Designing a minibinder against a bacterial intracellular sulfur oxidation protein

Our target was a bacterial intracellular sulfur oxidation protein, or possibly one domain of it: MKKILFAVYTSPAGSIWINETFRSIFGMYGQDIEPVALLLNEAVLAVHTNCKPELCGVLPLSITFRYIEKYGTKVYAVKEDLERFDIKENEIDTHWNLQILSKSDLPEFLHSFDNVIFF

The starting binder was: GYTLYILDLNNMTFEELVERLMEIDDLSEENARILAETIVRGAESRGFDYNSNDPDDARGKVIILVPER

Predicted complex (target, then binder):
């Protein structure tokens, strides 16, 4: 089984598409591939409990959360990026089941995957 | 270390992408096709248009890191 990391780092101004990234990730579960998500830079803003993409006319995160629960999808975020955007632990939506990595852990973390793809 | 790959969807067909992924990731054709589909859908969700033929469209550039053995 190949482990593939989907590293989302793109600007939040265009990143309401995070639901589409996870839709792509969920499509991998029918194959011999284990997808894992990592949120970097402005992409970490998606984890805040106030993130409501439906207010911009796109799909709500509840659909993504349903599939995360269904598949047990592992989602990580970088601690330093959460701190940069002043996202407190109690402001993180628990539906992400988010695991937090320090930036110093990233080299070993990335090395543990067969491939890392940036979006 | 890592080997860095930049795949330019502006300059390759879907079948070329599949073949390239088989080489880079040592994947079966079946798994490479699934990964290629995911890559293209991700680019399209960011606004990439496979039919635009704009070689400068950064949304068609895909970065892959492969950890070295």
């Amino acid at each position: 089984m190949k482990k593939i990391l989907f590293a989302v780092y793109t600007s939040p101004a265009g990143s309401i598409w995070i639901n589409e990234t996870f839709r792509s990730i969920f499509g991998m579960y029918g194959q011999d591939i284990e997808p894992v998500a990592l949120l970097l830079n402005e992409a970490v803003l998606a984890v805040h409990t106030n993130c409501k993409p439906e207010l911009c006319g796109v799909l709500p995160l509840s659909i993504t959360f349903r599939y995360i629960e269904k598949y047990g999808t592992k989602v990580y975020a970088v601690k330093e990026d959460l701190e940069r955007f002043d996202i407190k632990e109690n402001e993180i939506d628990t539906h992400w089941n988010l695991q937090i990595l320090s930036k110093s852990d990233l080299p070993e973390f990335l090395h543990s995957f067969d491939n890392v793809i940036f979006f | 270390g890592y080997t860095l790959y930049i795949l330019d969807l502006n300059n390759m067909t879907f079948e070329e992408l599949v073949e390239r992924l088989m080489e880079i990731d040592d994947l079966s054709e079946e798994n490479a096709r699934i990964l290629a589909e995911t890559i293209v859908r991700g680019a399209e969700s960011r606004g990439f248009d496979y039919n635009s033929n704009d070689p400068d469209d950064a949304r068609g550039k895909v970065i892959i890191l492969v950890p070295e053995r």

All the structures were models, and every effect on binding was predicted from them rather than measured.

We began in the binder's second helix, with R to S at position 46. Under this edit, predicted binding was essentially unaffected. The arginine had only grazed target T10 and F119, and the serine still grazed T10, so there was apparently little to lose. The starting design remained the incumbent.

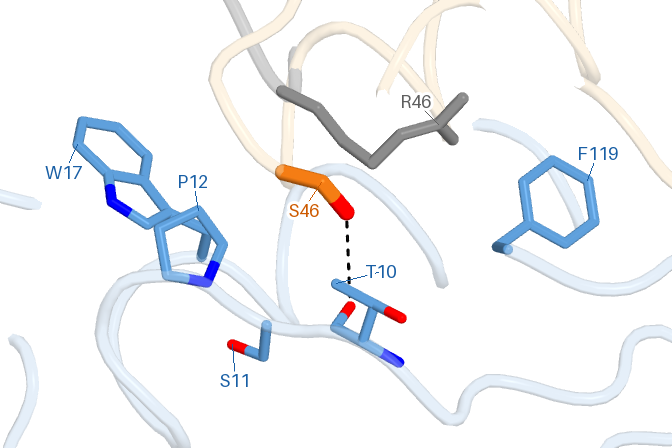
R to S at position 46 near target T10 and F119, with the old side chain in gray, the new one in orange and target residues in blue. In every panel, a dashed line is a polar contact in that particular model; a bond that most other predictions lack is treated as absent in the text.

The next candidate combined Y to F at position 2, L to Y at 35 and L to F at 65. Think of this set as a downgrade to predicted binding. In the incumbent, Y2 on the first strand hydrogen-bonded to the backbone of target P107, L35 in the second helix lay against target M28 and I117, and L65 on the second strand rested on target F118. The candidate had no reliable bound model. Losing a hydroxyl or crowding either leucine site could have been responsible, and all three edits were dropped.

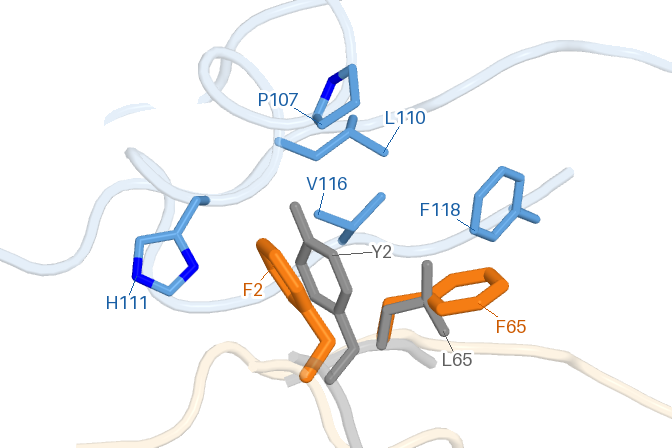
L to F at position 65 and Y to F at 2, laid onto the earlier pose beside target P107, L110, H111, V116 and F118.

Then came N to Q at position 31, in the second helix. With this edit applied, computed binding went up. The asparagine had scarcely reached target Q31, D32 and I33. Glutamine hydrogen-bonded to the backbone of target Q31 and packed against that residue and I33. One extra methylene seems to have brought the amide within range, and this candidate became the incumbent.

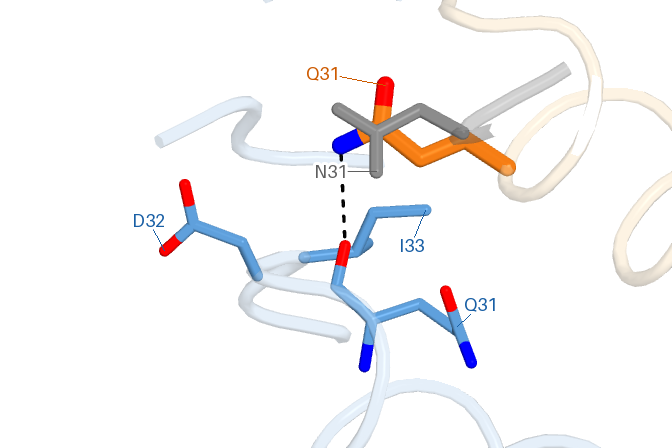
N to Q at position 31, beside target Q31, D32 and I33.

Next we had D to T at position 25, in the first helix, and I to A at 34, in the second. Under these edits, predicted binding was better. The threonine kept the aspartate's packing on target N115 but lost its hydrogen bonds to N115 and K2. The alanine still touched target Q31 but no longer M28. Elsewhere, binder L65 gained contact with target V116, while binder R69 lost a hydrogen bond to target H111. These contacts don't readily explain the gain, though less bulk may have let the binder settle. Both edits were carried forward.

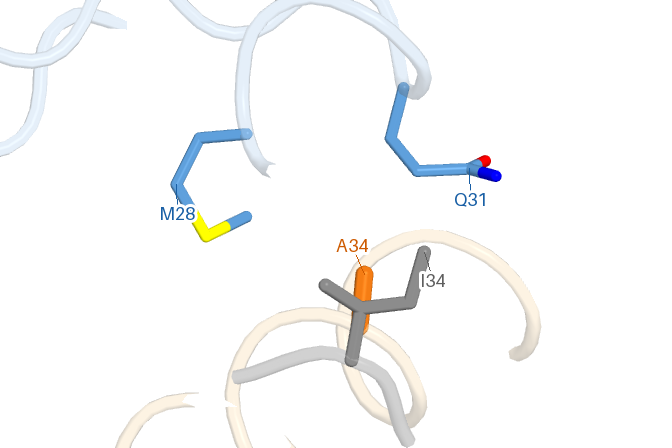
I to A at position 34, with target M28 and Q31.

Further along the second helix came R to T at position 41. Think of it as a neutral edit for predicted binding. Threonine packed against target S24, which arginine had only brushed, but binder Q31 lost its packing on target Q31. The two may have offset each other, and the incumbent stayed.

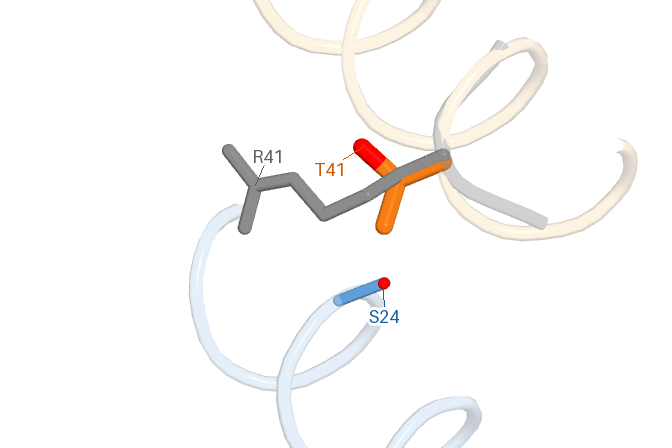
R to T at position 41, next to target S24.

Another candidate paired S to W at position 45, in the second helix, with L to W at 65. When these were applied, computed binding fell sharply. Both tryptophans touched more of the target, with W45 adding T21 to W17, and W65 adding L110 to V116 and F118. But binder Y2 lost its packing on that same L110, along with its hydrogen bonds to the backbone of target P107 and H111. Plausibly the large ring at 65 displaced the tyrosine, though the edits weren't separated. Neither was kept.

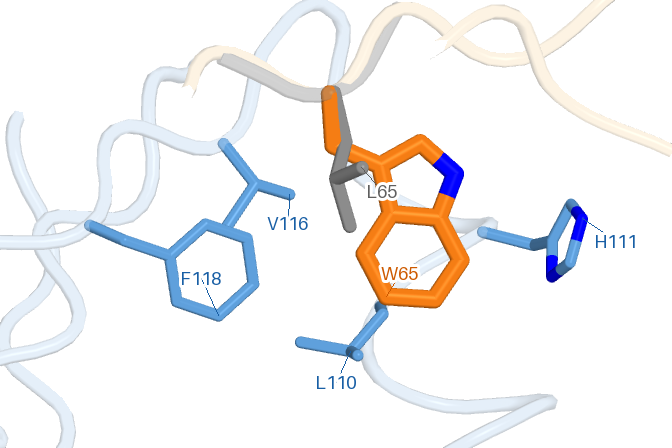
L to W at position 65, among target L110, H111, V116 and F118.

We then had E to Y at position 30, A to I at 34 and V to P at 66. Under this trio, predicted binding was far worse. Binder E30 had skimmed target Q31, A34 had packed against it, and V66 had been just within reach of target D114 and N115. No convincing pose emerged for the candidate. Proline lacks a backbone NH and suits strands poorly, so it was one suspect, as was the added helical bulk. The incumbent stood.

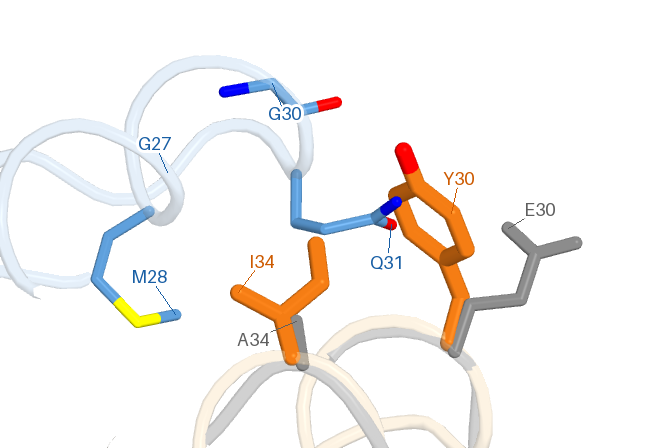
A to I at position 34 and E to Y at 30, laid onto the earlier pose near target M28 and Q31.

Next was S to V at position 45. Think of this as making little difference to predicted binding. Valine, like serine, packed on target W17 alone. It was more hydrophobic but perhaps too short to find another partner, and it wasn't adopted.

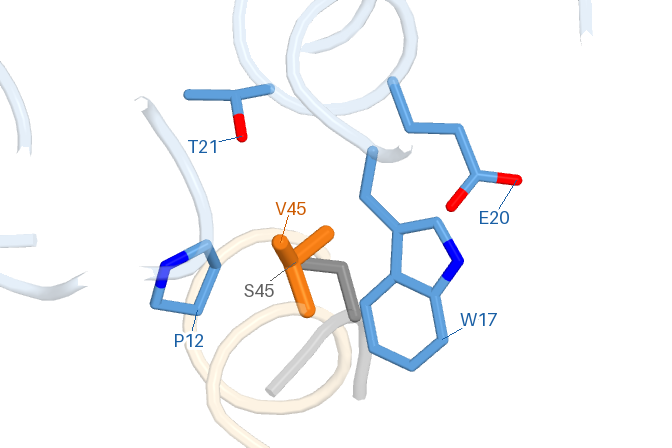
S to V at position 45, with target P12, W17, E20 and T21.

The following candidate carried A to D at position 34, L to V at 65 and R to A at 69. With those applied, modelled binding went down. D34 gained a hydrogen bond to target Q31, and binder T25 gained one to target K2. However, V65 kept its backbone bond to target V116 without packing on it, and alanine in the tail gave up the arginine's salt bridge to target D114. Those losses may have outweighed the new bonds, and the set was discarded.

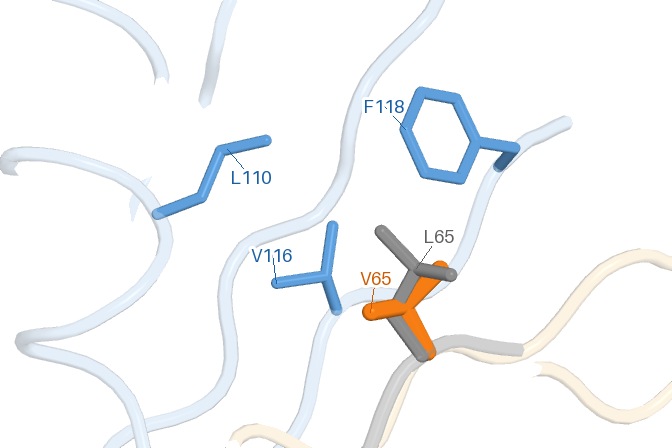
L to V at position 65, with target L110, V116 and F118.

Then we had Q to H at position 31 and I to K at 63, on the second strand. Under this pair, predicted binding was about the same. Histidine added packing on target M28 but lost the hydrogen bond to the backbone of target Q31. Lysine preserved both the backbone pairing and the packing with target F118, presumably using its long aliphatic stem. Nearby contacts shifted both ways, and the incumbent held.

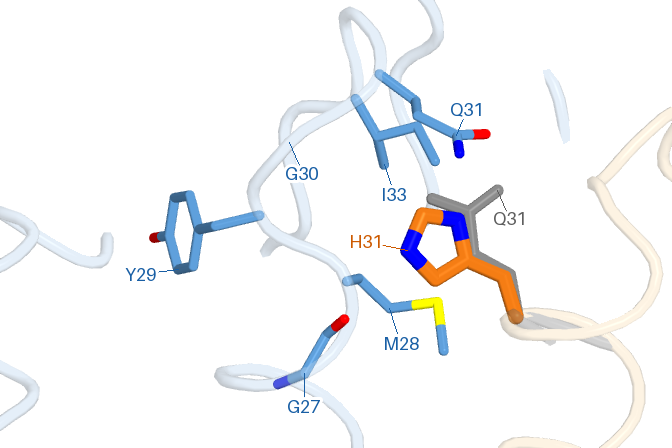
Q to H at position 31, with the old binder laid onto the new pose near target M28, Q31 and I33.

In the loop between the binder's helices came L to F at position 27. Think of it as a large downgrade to predicted binding. Leucine had packed on target K2. Phenylalanine reached I4 as well, but binder T25 lost its packing on target N115. That small exchange hardly explains so big a drop, though the rigid ring may have fitted poorly. The leucine stayed.

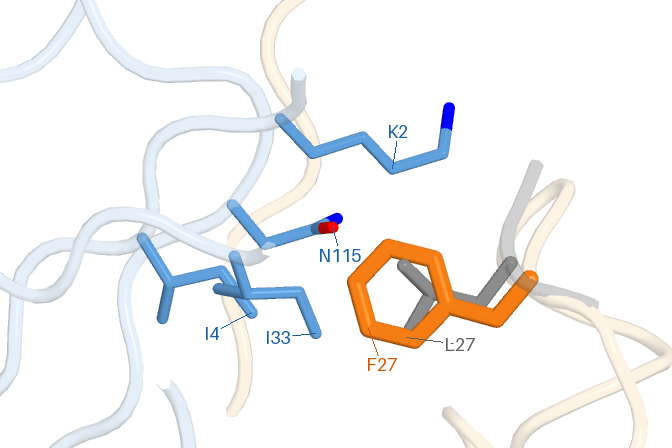
L to F at position 27, among target K2, I4, I33 and N115.

Next came S to I at position 45 with V to T at 66. Once these were applied, computed binding rose. Isoleucine reached target E20 as well as W17. Threonine, shaped like valine but bearing a hydroxyl, turned a glancing contact into a hydrogen bond with target N115. Binder T25 also bonded to target K2 and binder L27 met target I33, although binder Q31 lost some packing. Either edit could have helped, and both entered the incumbent.

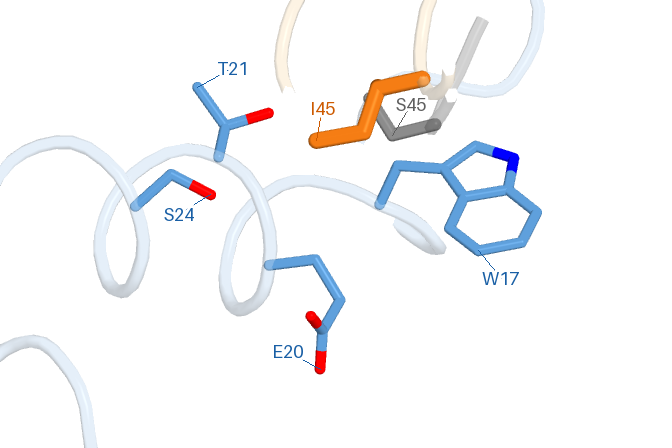
S to I at position 45, with target W17, E20, T21 and S24.

On the second strand we then had T to N at position 66 and P to D at 67. Under these edits, predicted binding was worse. Asparagine kept the hydrogen bond to target N115, while aspartate replaced proline's packing on target H111 with a hydrogen bond. Binder Y2 also traded its bond to the backbone of target P107 for one to L110. Losing proline's rigid, nonpolar ring may have been the cost, and neither edit was retained.

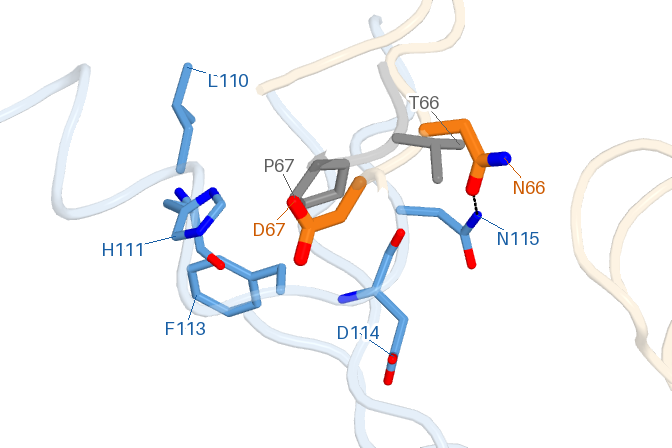
P to D at position 67 and T to N at 66, near target H111, D114 and N115.

Another candidate had V to I at position 62 and I to K at 63, both on that strand, plus E to I at 68 just beyond it. Think of these as an upgrade to predicted binding. Position 62 went from grazing target I117 to grazing F118, position 63 held F118 as before, and position 68 still only brushed target H111. The contacts left the gain unexplained, but this became the incumbent.

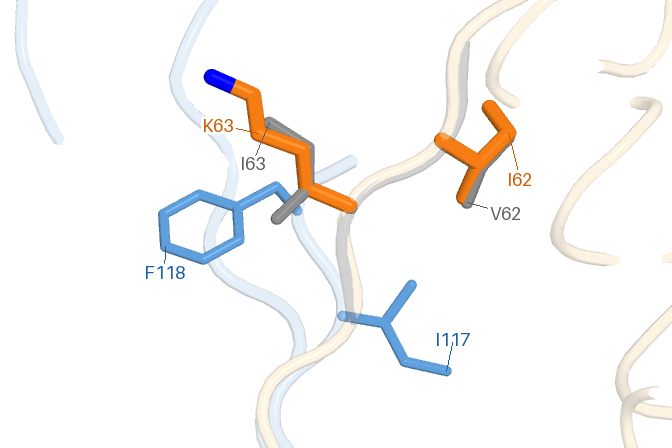
I to K at position 63 and V to I at 62, beside target I117 and F118.

Back in the second helix came T to S at position 38. With it applied, computed binding stayed roughly flat. Threonine had packed on target F6, S24 and F119 and hydrogen-bonded to the S24 backbone. Serine only skimmed them, and binder L35 lost target F6 and M28, while binder Q31 regained target Q31. The contacts would have suggested a larger effect. The incumbent kept its threonine.

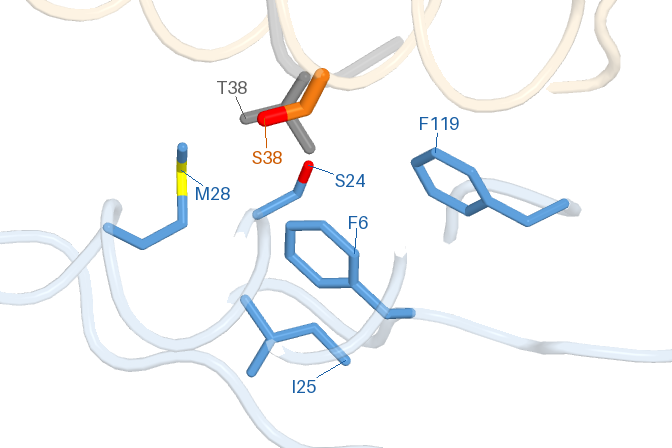
T to S at position 38, among target F6, S24, M28 and F119.

Then came T to Y at position 25, L to F at 27 and L to F at 35. Under these edits, predicted binding was far worse. The original residues had lain against target N115, against K2 and I33, and against F6, M28 and I117, respectively. With three aromatic rings in their place, no trustworthy pose was found. F27 had already done badly alone, so the other two couldn't be judged, and all were dropped.

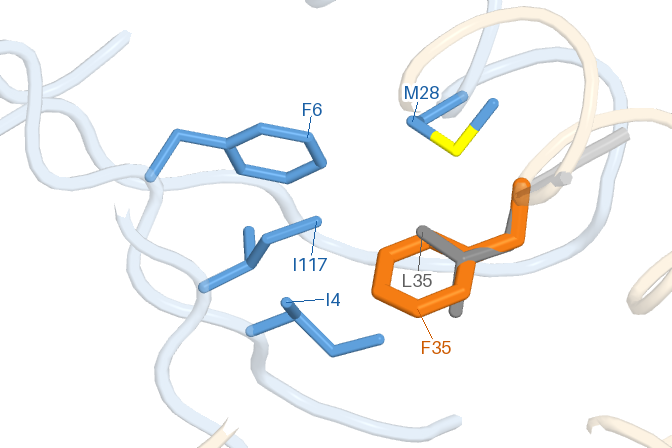
L to F at position 35, with target I4, F6, M28 and I117.

The best design was therefore the incumbent carrying T25, Q31, A34, I45, I62, K63, T66 and I68. It had a confidently modelled interface and far better predicted binding than the start. Its sequence was: GYTLYILDLNNMTFEELVERLMEITDLSEEQARALAETIVRGAEIRGFDYNSNDPDDARGKIKILTPIR

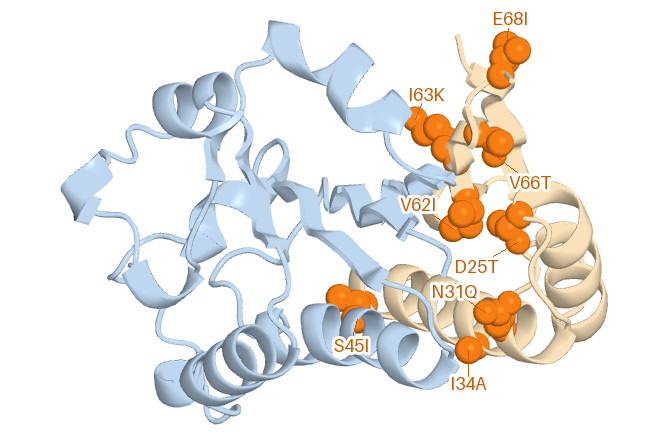
The final complex, with the target in pale blue, the binder in pale orange and side chains that differ from the start as orange spheres.

So what did this target want? The predictions favored a binder strand pairing with target V116 and F118 through the backbone at positions 65 and 63, with leucine at 65 and either isoleucine or lysine at 63. Around it, the best design used Y2 and P67 against target H111, T66 to bond to target N115, and R69 to meet target D114. Across the helical region, the predictions favored leucine at 27 and an amide long enough at 31 to reach the target backbone. Aliphatic L35 covered target F6, M28 and I117, and either threonine or serine served at 38. T25, a small A34 and I45 against target W17 arrived in successful pairs, so their individual worth was less certain.

The predictions argued most clearly against phenylalanine at 27. They also disfavored every combination that put an aromatic at 35, replaced L65, put proline at 66 or removed P67. Touching more of the target was not enough, and modest side chains that left their neighbors' contacts intact generally fared better than large rings.